Engineer: An arginine on a strand of our target, a seed-plant adenylate kinase, draws both acidic and aromatic side chains from a 79-residue helical minibinder.

The target is: MQYGLVHIAAGDLLREEIAAGTEKGKRAKEYMEKGLLVPSEIVVMMVKDRLLQPDAQEKGWLLDGYPRSLEQAKALEELGIRPDIFILLDVSEENLVERVVGRRLDPETGKIYHLKYSPPENEEIAARLTQRFDDTEEKVKLRLQTHHQNVEDVLSTYEDVIVRIKGDAAKENVFAEIDKVLSSVKEKKSQASMDSKAAAV

The starting binder is: MNYFDDDDLYDLLALLVQLLRESGDEEDKKMAKIVLSFAKAGGFSEEDIEFLFSLMYRYYKKNGNEEFEERFLDVMISQ

A model of the two together, with the target as the first chain:
Amino acid sequence: MQYGLVHIAAGDLLREEIAAGTEKGKRAKEYMEKGLLVPSEIVVMMVKDRLLQPDAQEKGWLLDGYPRSLEQAKALEELGIRPDIFILLDVSEENLVERVVGRRLDPETGKIYHLKYSPPENEEIAARLTQRFDDTEEKVKLRLQTHHQNVEDVLSTYEDVIVRIKGDAAKENVFAEIDKVLSSVKEKKSQASMDSKAAAV
Amino acid sequence: MNYFDDDDLYDLLALLVQLLRESGDEEDKKMAKIVLSFAKAGGFSEEDIEFLFSLMYRYYKKNGNEEFEERFLDVMISQ
């Protein structure tokens, strides 16, 4: 990104901490070896330590993909960490339903197709594709209602600083809108957080 | 919440199967069939999830596929 903000992705922090063998990285590794999610208290401390570095403090930061749950948002608040702006990439439910309902699995290769956007190359592949049993329109709509509620819970923490950007548009247009918002924030020397997963599915 | 995690897991398993099949190693091909059977079933018990995540972590340590690593770590911090 060309905004001067320090871009920070929580997954990248985890990767770096594991590779460096830090105490937090070793703790996270123990959970991952057992097939368990990394506890939020470990990840939030990785985020805190990174945000306190001189470059992030001096230039501002863009926290990408975190927080994504109410628990994570509360953890940041308890540490006194709050972005000046929260960017939500908003994708319509109709588009989300279409993306999932058309999804197919090739049971021989594991490759994922979409009947409209990424169709099988030939009739032999097409004939063997399977649909996940709960990818029917009715079941997908039910899952997305639950997802929508979870997103609104996170957004309640940032209600006063949220900016919604349409994530359905062409990739170039979405980036242009994000650039516009971040340029405004950078001029004011502020801090920002972005959760593209809440918008995209 | 578990439903959203299940969709991410499903997509990640599909990617892992493709990577294991492409490796050319016979043990990886056998593992690809095992992983594919979980993706075909479409529902995951807690024990299944623990097994699959531990397997993905072992693959993560072994391999340098950037897309898989990014998506796997994104799942591991999704709590």
């Amino acid at each position: 990104m060309q905004y001067g903000l320090v871009h920070i992705a929580a997954g990248d922090l985890l990767r770096e901490e594991i590779a460096a063998g830090t105490e937090k990285g070793k703790r996270a590794k123990e959970y991952m070896e057992k097939g368990l999610l990394v506890p939020s208290e470990i990840v939030v401390m990785m985020v805190k330590d990174r945000l306190l570095q001189p470059d992030a403090q001096e230039k501002g930061w863009l926290l990408d993909g975190y927080p994504r749950s109410l628990e994570q948002a509360k953890a940041l608040e308890e540490l006194g960490i709050r972005p000046d702006i929260f960017i939500l990439l908003d994708v319509s439910e109709e588009n989300l339903v279409e993306r999932v309902v058309g999804r197919r699995l090739d049971p021989e290769t594991g490759k994922i197709y979409h009947l409209k956007y990424s169709p099988p190359e030939n009739e032999e592949i097409a004939a063997r594709l399977t649909q996940r049993f709960d990818d029917t329109e009715e079941k997908v709509k039910l899952r997305l209602q639950t997802h929508h509620q979870n997103v609104e819970d996170v957004l309640s923490t940032y209600e006063d600083v949220i900016v919604r950007i349409k994530g359905d548009a062409a990739k170039e247009n979405v980036f242009a809108e994000i650039d516009k918002v971040l340029s405004s924030v950078k001029e004011k020397k502020s801090q920002a957080s972005m959760d593209s997963k809440a918008a995209a599915v | 919440m578990n439903y959203f995690d299940d969709d991410d897991l499903y997509d990640l398993l599909a990617l892992l199967v493709q990577l294991l099949r492409e490796s050319g190693d016979e043990e990886d091909k056998k593992m690809a069939k095992i992983v594919l059977s979980f993706a075909k079933a479409g529902g995951f018990s807690e024990e299944d999830i623990e097994f699959l995540f531990s397997l993905m972590y072992r693959y993560y340590k072994k391999n340098g596929n950037e897309e898989f690593e990014e998506r796997f770590l994104d799942v591991m911090i999704s709590q």

Analyst: That is target Arg103, facing binder helix 1. Helices 3 and 4 cover another patch, around target Met32. Every structure and outcome here is computed, and none is measured.

Engineer: The first design has p.Ala39Phe, p.Glu66Ala and p.Met76Phe. Ala39 and Glu66 graze target Leu105 and Arg15 respectively; Met76, in helix 4, rests on target Met32. I'm curious: is the target held more firmly?

Analyst: No, far less firmly, as predicted. Phe39 meets target Leu105, Ala66 makes no lasting contact, and Phe76 adds target Leu36. The rings may be too bulky, but no substitution is isolated.

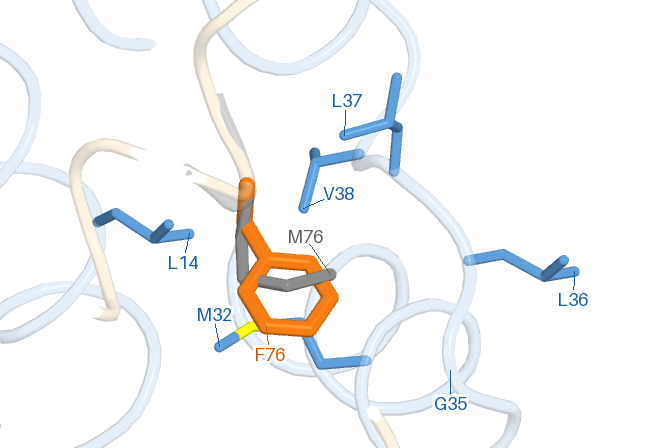
The p.Met76Phe site, with the old side chain gray, the new orange, and target residues including Met32 and Leu36 blue. These views use one predicted model apiece and draw its polar contacts as dashes; the text goes by what most predictions agree on, which may be fewer bonds.

Engineer: Take p.Asp8Glu, p.Ala41Leu and p.Ser54Ala. Asp8 pairs with target Lys197, Ala41 brushes target Phe133, and Ser54 skims target Met32 through Gly35. Is predicted binding stronger or weaker?

Analyst: Neither; about equal, so the start remains the incumbent. Glu8 and Leu41 have no stable partners, and Ala54 stays peripheral. Asp8's salt bridge seems dispensable.

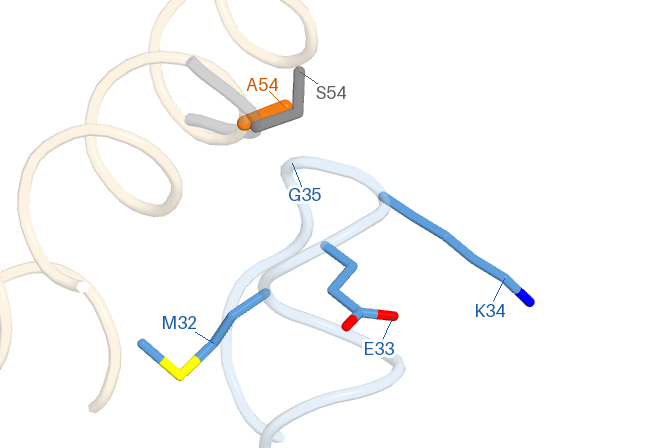
The p.Ser54Ala site beside target Met32 through Gly35.

Engineer: Now p.Val17Ile and p.Glu50Gln. Val17, in helix 1, touches target Gly110; Glu50, in helix 3, touches target Leu36. Is the pair favourable or unfavourable?

Analyst: Favourable in the prediction, and this becomes the incumbent. Ile17 keeps its contact, while Gln50 adds target Gly35 and a hydrogen bond to target Lys34's backbone. An amide can donate to a carbonyl where glutamate cannot, which may help, though Ile17 could contribute too.

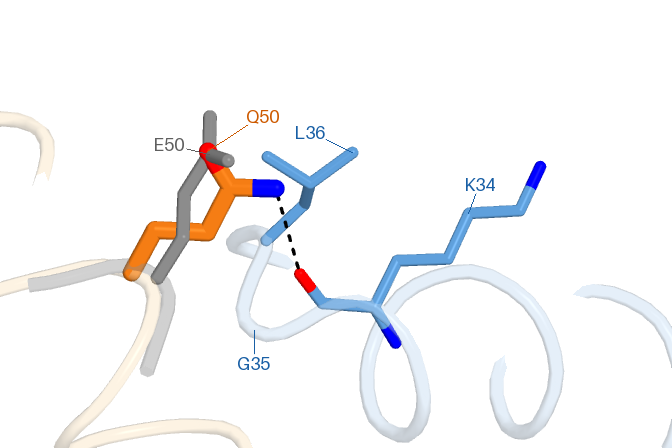
The p.Glu50Gln site with target Lys34, Gly35 and Leu36.

Engineer: Consider p.Tyr10Trp, p.Arg21Asn and p.Ile77Val. In helix 1, Tyr10 lies against target Arg103, Ile112 and Arg132, and Arg21 against target Thr109. Ile77, in helix 4, contacts target Ala10, Val43 and Gln72. Do these improve binding?

Analyst: No, predicted binding worsens. Trp10 trades target Arg103 and Ile112 for Leu105, and Asn21 scarcely reaches the target, although Val77 adds target Gly11 and Leu14. Losses along helix 1 may outweigh that gain.

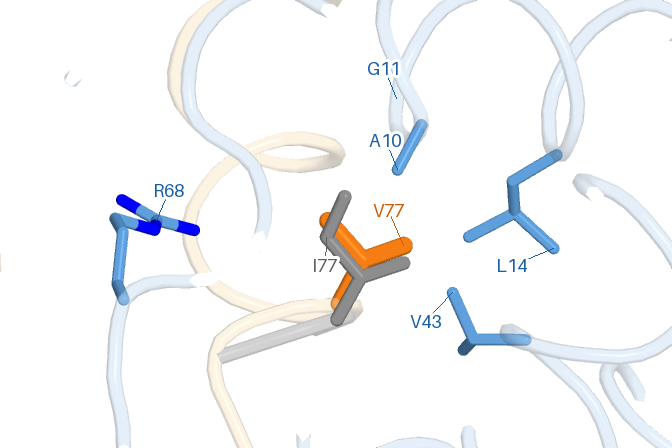
The p.Ile77Val site among target Ala10, Gly11, Leu14 and Val43.

Engineer: Suppose p.Tyr10Trp and p.Arg21Asn come with p.Ser54Asn instead, at the serine skimming target Glu33. Does the binder bind better?

Analyst: No, worse, as modelled. Trp10 keeps the tyrosine's partners, while Asn21 and Asn54 hydrogen-bond to the backbones of target Thr109 and Glu33 respectively. However, binder Gln18 loses target Thr109 and Lys111, perhaps because helix 1 sits differently.

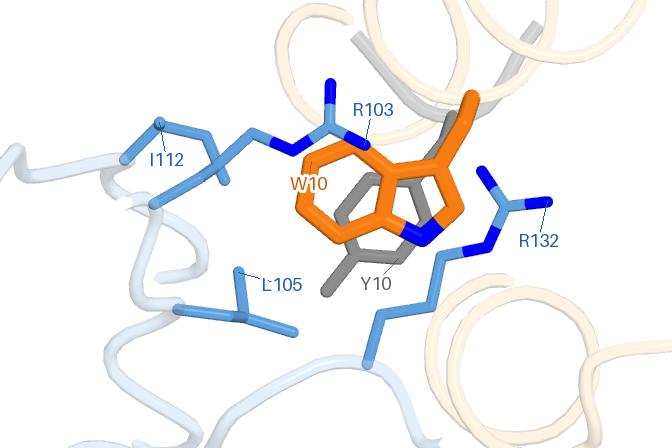
The p.Tyr10Trp site with target Arg103, Leu105, Ile112 and Arg132.

Engineer: What about p.Tyr10Trp with p.Asp11Tyr? Both old residues contact target Arg103, Asp11 through a salt bridge. I wonder whether the hold is firmer than the incumbent's.

Analyst: No, it is predicted to be less firm. Trp10 adds target Leu105, and Tyr11 exchanges the bridge for contact with target Ile112. Binder Gln18 loses the same partners again, which may matter.

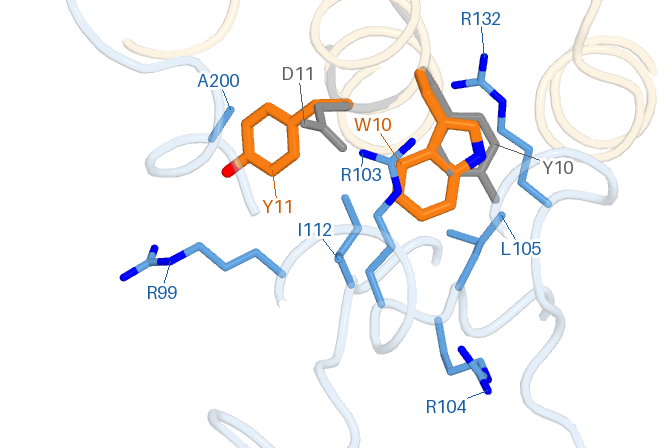
The p.Tyr10Trp and p.Asp11Tyr sites near target Arg103, Ile112 and Arg132.

Engineer: And just p.Tyr10Trp with p.Ser54Asn, replacing the ring on target Ile112 and the serine near target Glu33: stronger or weaker?

Analyst: Weaker, by prediction. Trp10 retains the old contacts and Asn54 bonds to target Glu33's backbone, but binder Ile17 and Gln18 lose contacts. Tryptophan is common to these setbacks, suggesting that its larger ring disturbs helix 1, though it never appears alone.

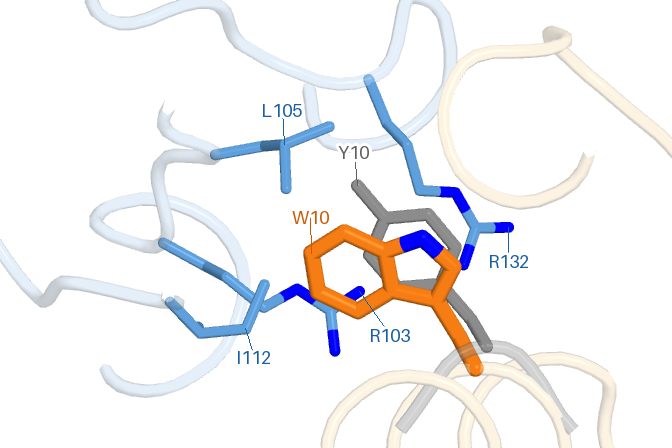
The p.Tyr10Trp site facing target Arg103, Leu105, Ile112 and Arg132.

Engineer: Next are p.Asp8Glu, p.Asp11Tyr and p.Lys40Gln. In the incumbent, Asp8 has no stable partner, Asp11 pairs with target Arg103, and Lys40, in helix 2, leans on target Pro107. Favourable or unfavourable?

Analyst: Favourable for computed binding, and all three carry forward. Glu8 grazes target Lys197, Tyr11 covers target Ile112, and Gln40 bonds backbone to backbone with target Phe133. Binder Asp7 loses bridges to target Arg132 and Arg143 but escapes the like charge of target Asp135. Nonpolar packing and the backbone bond may repay the lost bridges, although Tyr11 also appears in a losing design.

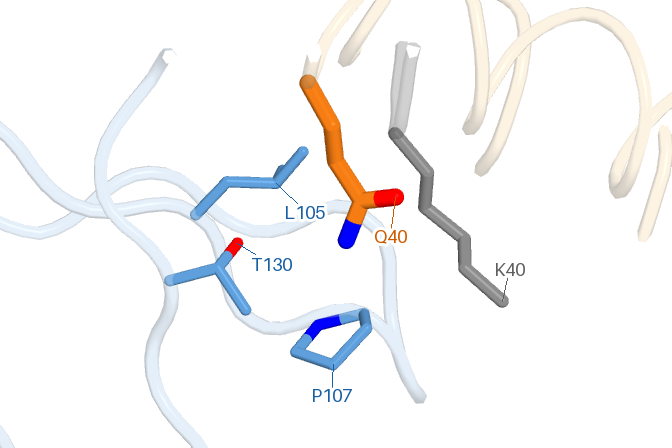
The p.Lys40Gln site near target Leu105, Pro107 and Thr130.

Engineer: Then p.Arg21Val, p.Glu69Ala and p.Ser78Gly. Arg21 now hydrogen-bonds to the backbones of target Pro107 and Glu108. Glu69 brushes target Arg15, and Ser78, in the tail, brushes target Leu37, Arg68 and Gln72. Does binding improve?

Analyst: No, it is predicted to be far worse, with no reliable placement of the binder from which to read contacts. Valine's side chain cannot make arginine's hydrogen bonds, and glycine may loosen the tail, but both explanations are tentative.

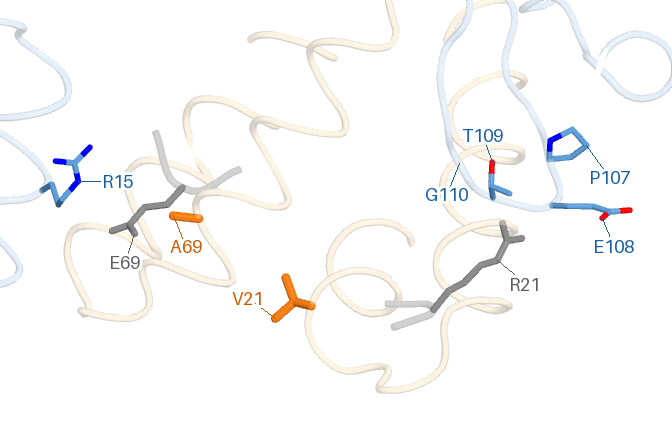
The p.Arg21Val and p.Glu69Ala sites, overlaid on the incumbent's pose, with target Arg15 and Pro107 through Gly110.

Engineer: Another design has p.Glu8Met, p.Tyr10Glu and p.Ala39Pro. Glu8 grazes target Lys197, Tyr10 sits on target Arg103, Ile112 and Arg132, and Ala39 lightly meets target Leu105 and Arg132. Does it bind better?

Analyst: No, far worse in the model. Glu10 keeps only target Arg132, Met8 has no lasting partner, and Pro39 hardly reaches target Leu105. Losing the ring probably hurts, and proline may distort helix 2.

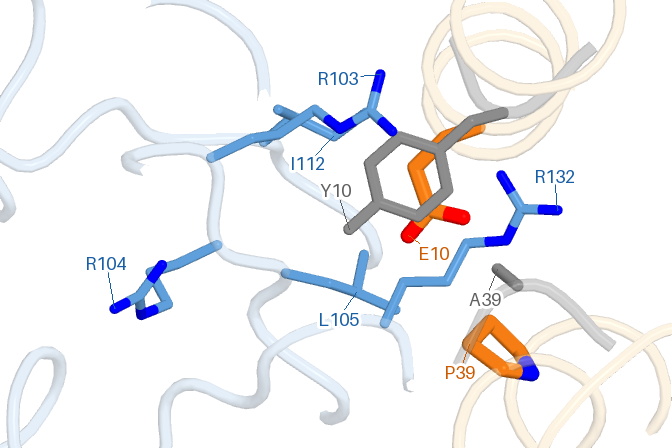
The p.Tyr10Glu and p.Ala39Pro sites with target Arg103, Leu105, Ile112 and Arg132.

Engineer: Take p.Glu8Val, p.Tyr57Leu and p.Ser78Val. Glu8 and Ser78 touch the target only lightly, while Tyr57, in helix 3, lies on target Met32 and Glu33. I'm curious whether the grip is firmer.

Analyst: No, the expected grip is far weaker, and the binder has no trustworthy position. Leucine may cover that patch poorly, and valine is a modest helix former, but there are no dependable contacts to settle it.

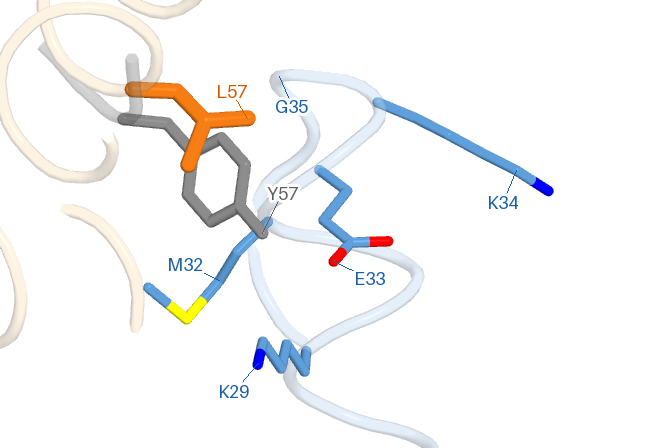
The p.Tyr57Leu site with target Lys29, Met32 and Glu33.

Engineer: Now p.Tyr3Leu, p.Tyr10Trp and p.Asp74Gln. Tyr3 nestles among target Leu96, Val140, Arg143, Leu144 and His147. Tyr10 sits as before, and Asp74 pairs with target Arg68 and Lys197. Stronger or weaker?

Analyst: Weaker, as computed. Leu3 loses that pocket and Trp10 adds target Leu105. Gln74 touches target Arg68 and bonds to target Gly65's backbone, but has no salt bridges. Either the vacated pocket or the missing charge could contribute, as could the tryptophan.

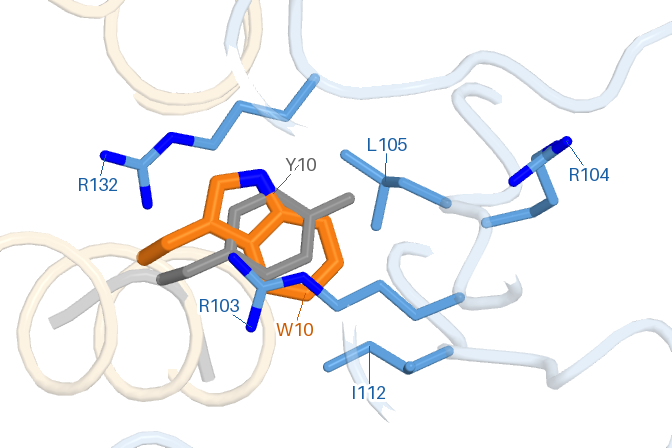
The p.Tyr10Trp site beside target Arg103 through Leu105, Ile112 and Arg132.

Engineer: Consider p.Phe4Pro, p.Tyr11Asp and p.Gln50Arg. Phe4 contacts target Leu96 and His147, Tyr11 covers target Ile112, and Gln50 bonds to target Lys34's backbone. Favourable or unfavourable?

Analyst: Unfavourable, the prediction says. Asp11 regains target Arg103, but Arg50 lacks the backbone bond. Pro4 moves to target Leu37, and binder Tyr3 loses part of its pocket, suggesting that the start of helix 1 is displaced.

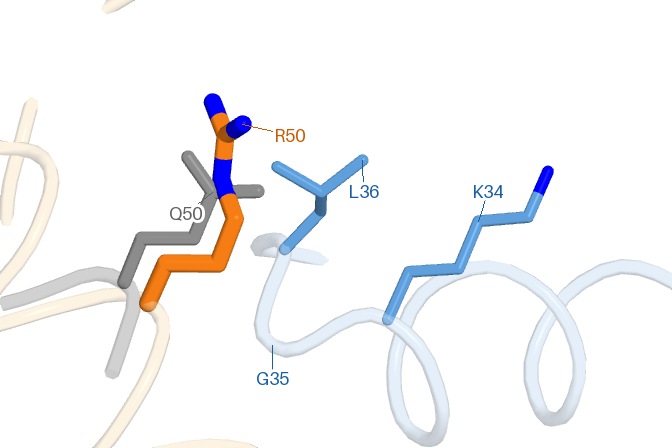
The p.Gln50Arg site against target Lys34, Gly35 and Leu36.

Engineer: What of p.Gln18Asn, p.Arg21Glu and p.Ser78Asn? Gln18 and Arg21 hydrogen-bond to the target backbone between Pro107 and Gly110, while Ser78 skims target Arg68 and Gln72. Do they improve binding?

Analyst: No, modelled binding is far worse. Asn78 rests on target Arg68 and bonds to target Gln72, but Asn18 and Glu21 lose their hold, and binder Tyr10 leaves target Arg103 and Ile112. Shorter side chains probably cannot reach, and target Glu108 may repel Glu21.

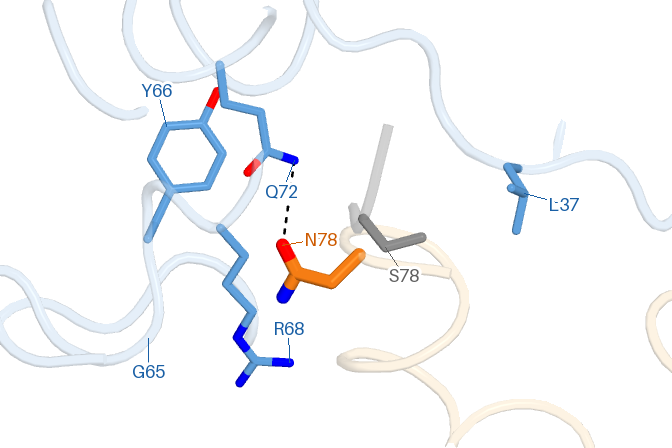
The p.Ser78Asn site with target Leu37, Arg68 and Gln72.

Engineer: Take p.Phe4Met, p.Asp6Thr and p.Glu70Phe. Phe4 lies on target Leu96 and His147, Asp6 pairs with target Arg132 and Arg143, and Glu70 has no regular target partner. Does this bind better?

Analyst: No, far worse by prediction. The binder sits differently, and none of the new residues holds a contact. Removing both ring and charge may unmoor helix 1.

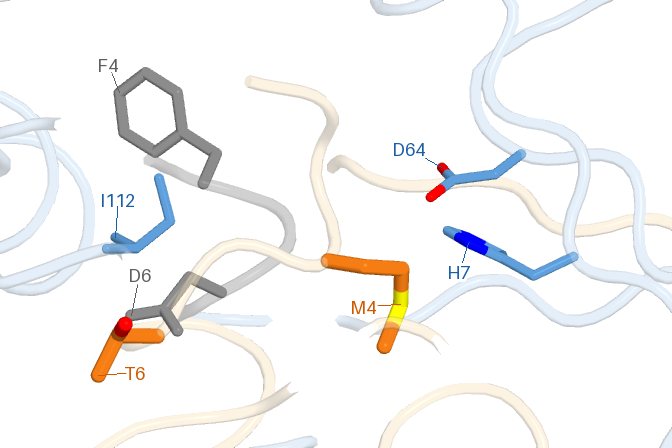
The p.Phe4Met and p.Asp6Thr sites, with the incumbent overlaid on this design's pose, and target His7, Asp64 and Ile112.

Engineer: Which design is best overall?

Analyst: The one carrying p.Val17Ile and p.Glu50Gln together with p.Asp8Glu, p.Asp11Tyr and p.Lys40Gln. It is predicted to bind better than the start, with a confidently modelled interface.

Its sequence is: MNYFDDDELYYLLALLIQLLRESGDEEDKKMAKIVLSFAQAGGFSEEDIQFLFSLMYRYYKKNGNEEFEERFLDVMISQ

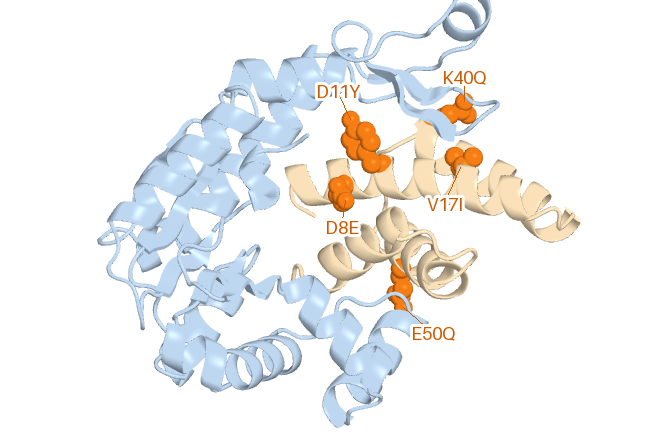
The whole final complex, target pale blue and binder pale orange, with side chains that differ from the start as orange spheres.

Engineer: So what does this target want from a binder?

Analyst: The predictions favor aromatic rings on helix 1: Tyr3 and Phe4 by target Leu96 and His147, and Tyr10 and Tyr11 on target Ile112. They favor acids at binder positions 6, 7 and 74, facing target arginines, and long hydrogen-bond donors, Gln18, Arg21 and Gln50, reaching target backbone. Binder Gln40 bonds through its own backbone. Binder Tyr57, Phe72, Leu73, Met76 and Ile77 supply nonpolar cover around target Met32 and Leu14.

They disfavor designs with tryptophan or glutamate at binder position 10, shorter side chains at 18 and 21, prolines in helices, added rings at 39 and 76, or lost rings at 3, 4 and 57. Because the substitutions come in groups, each of these preferences remains an inference.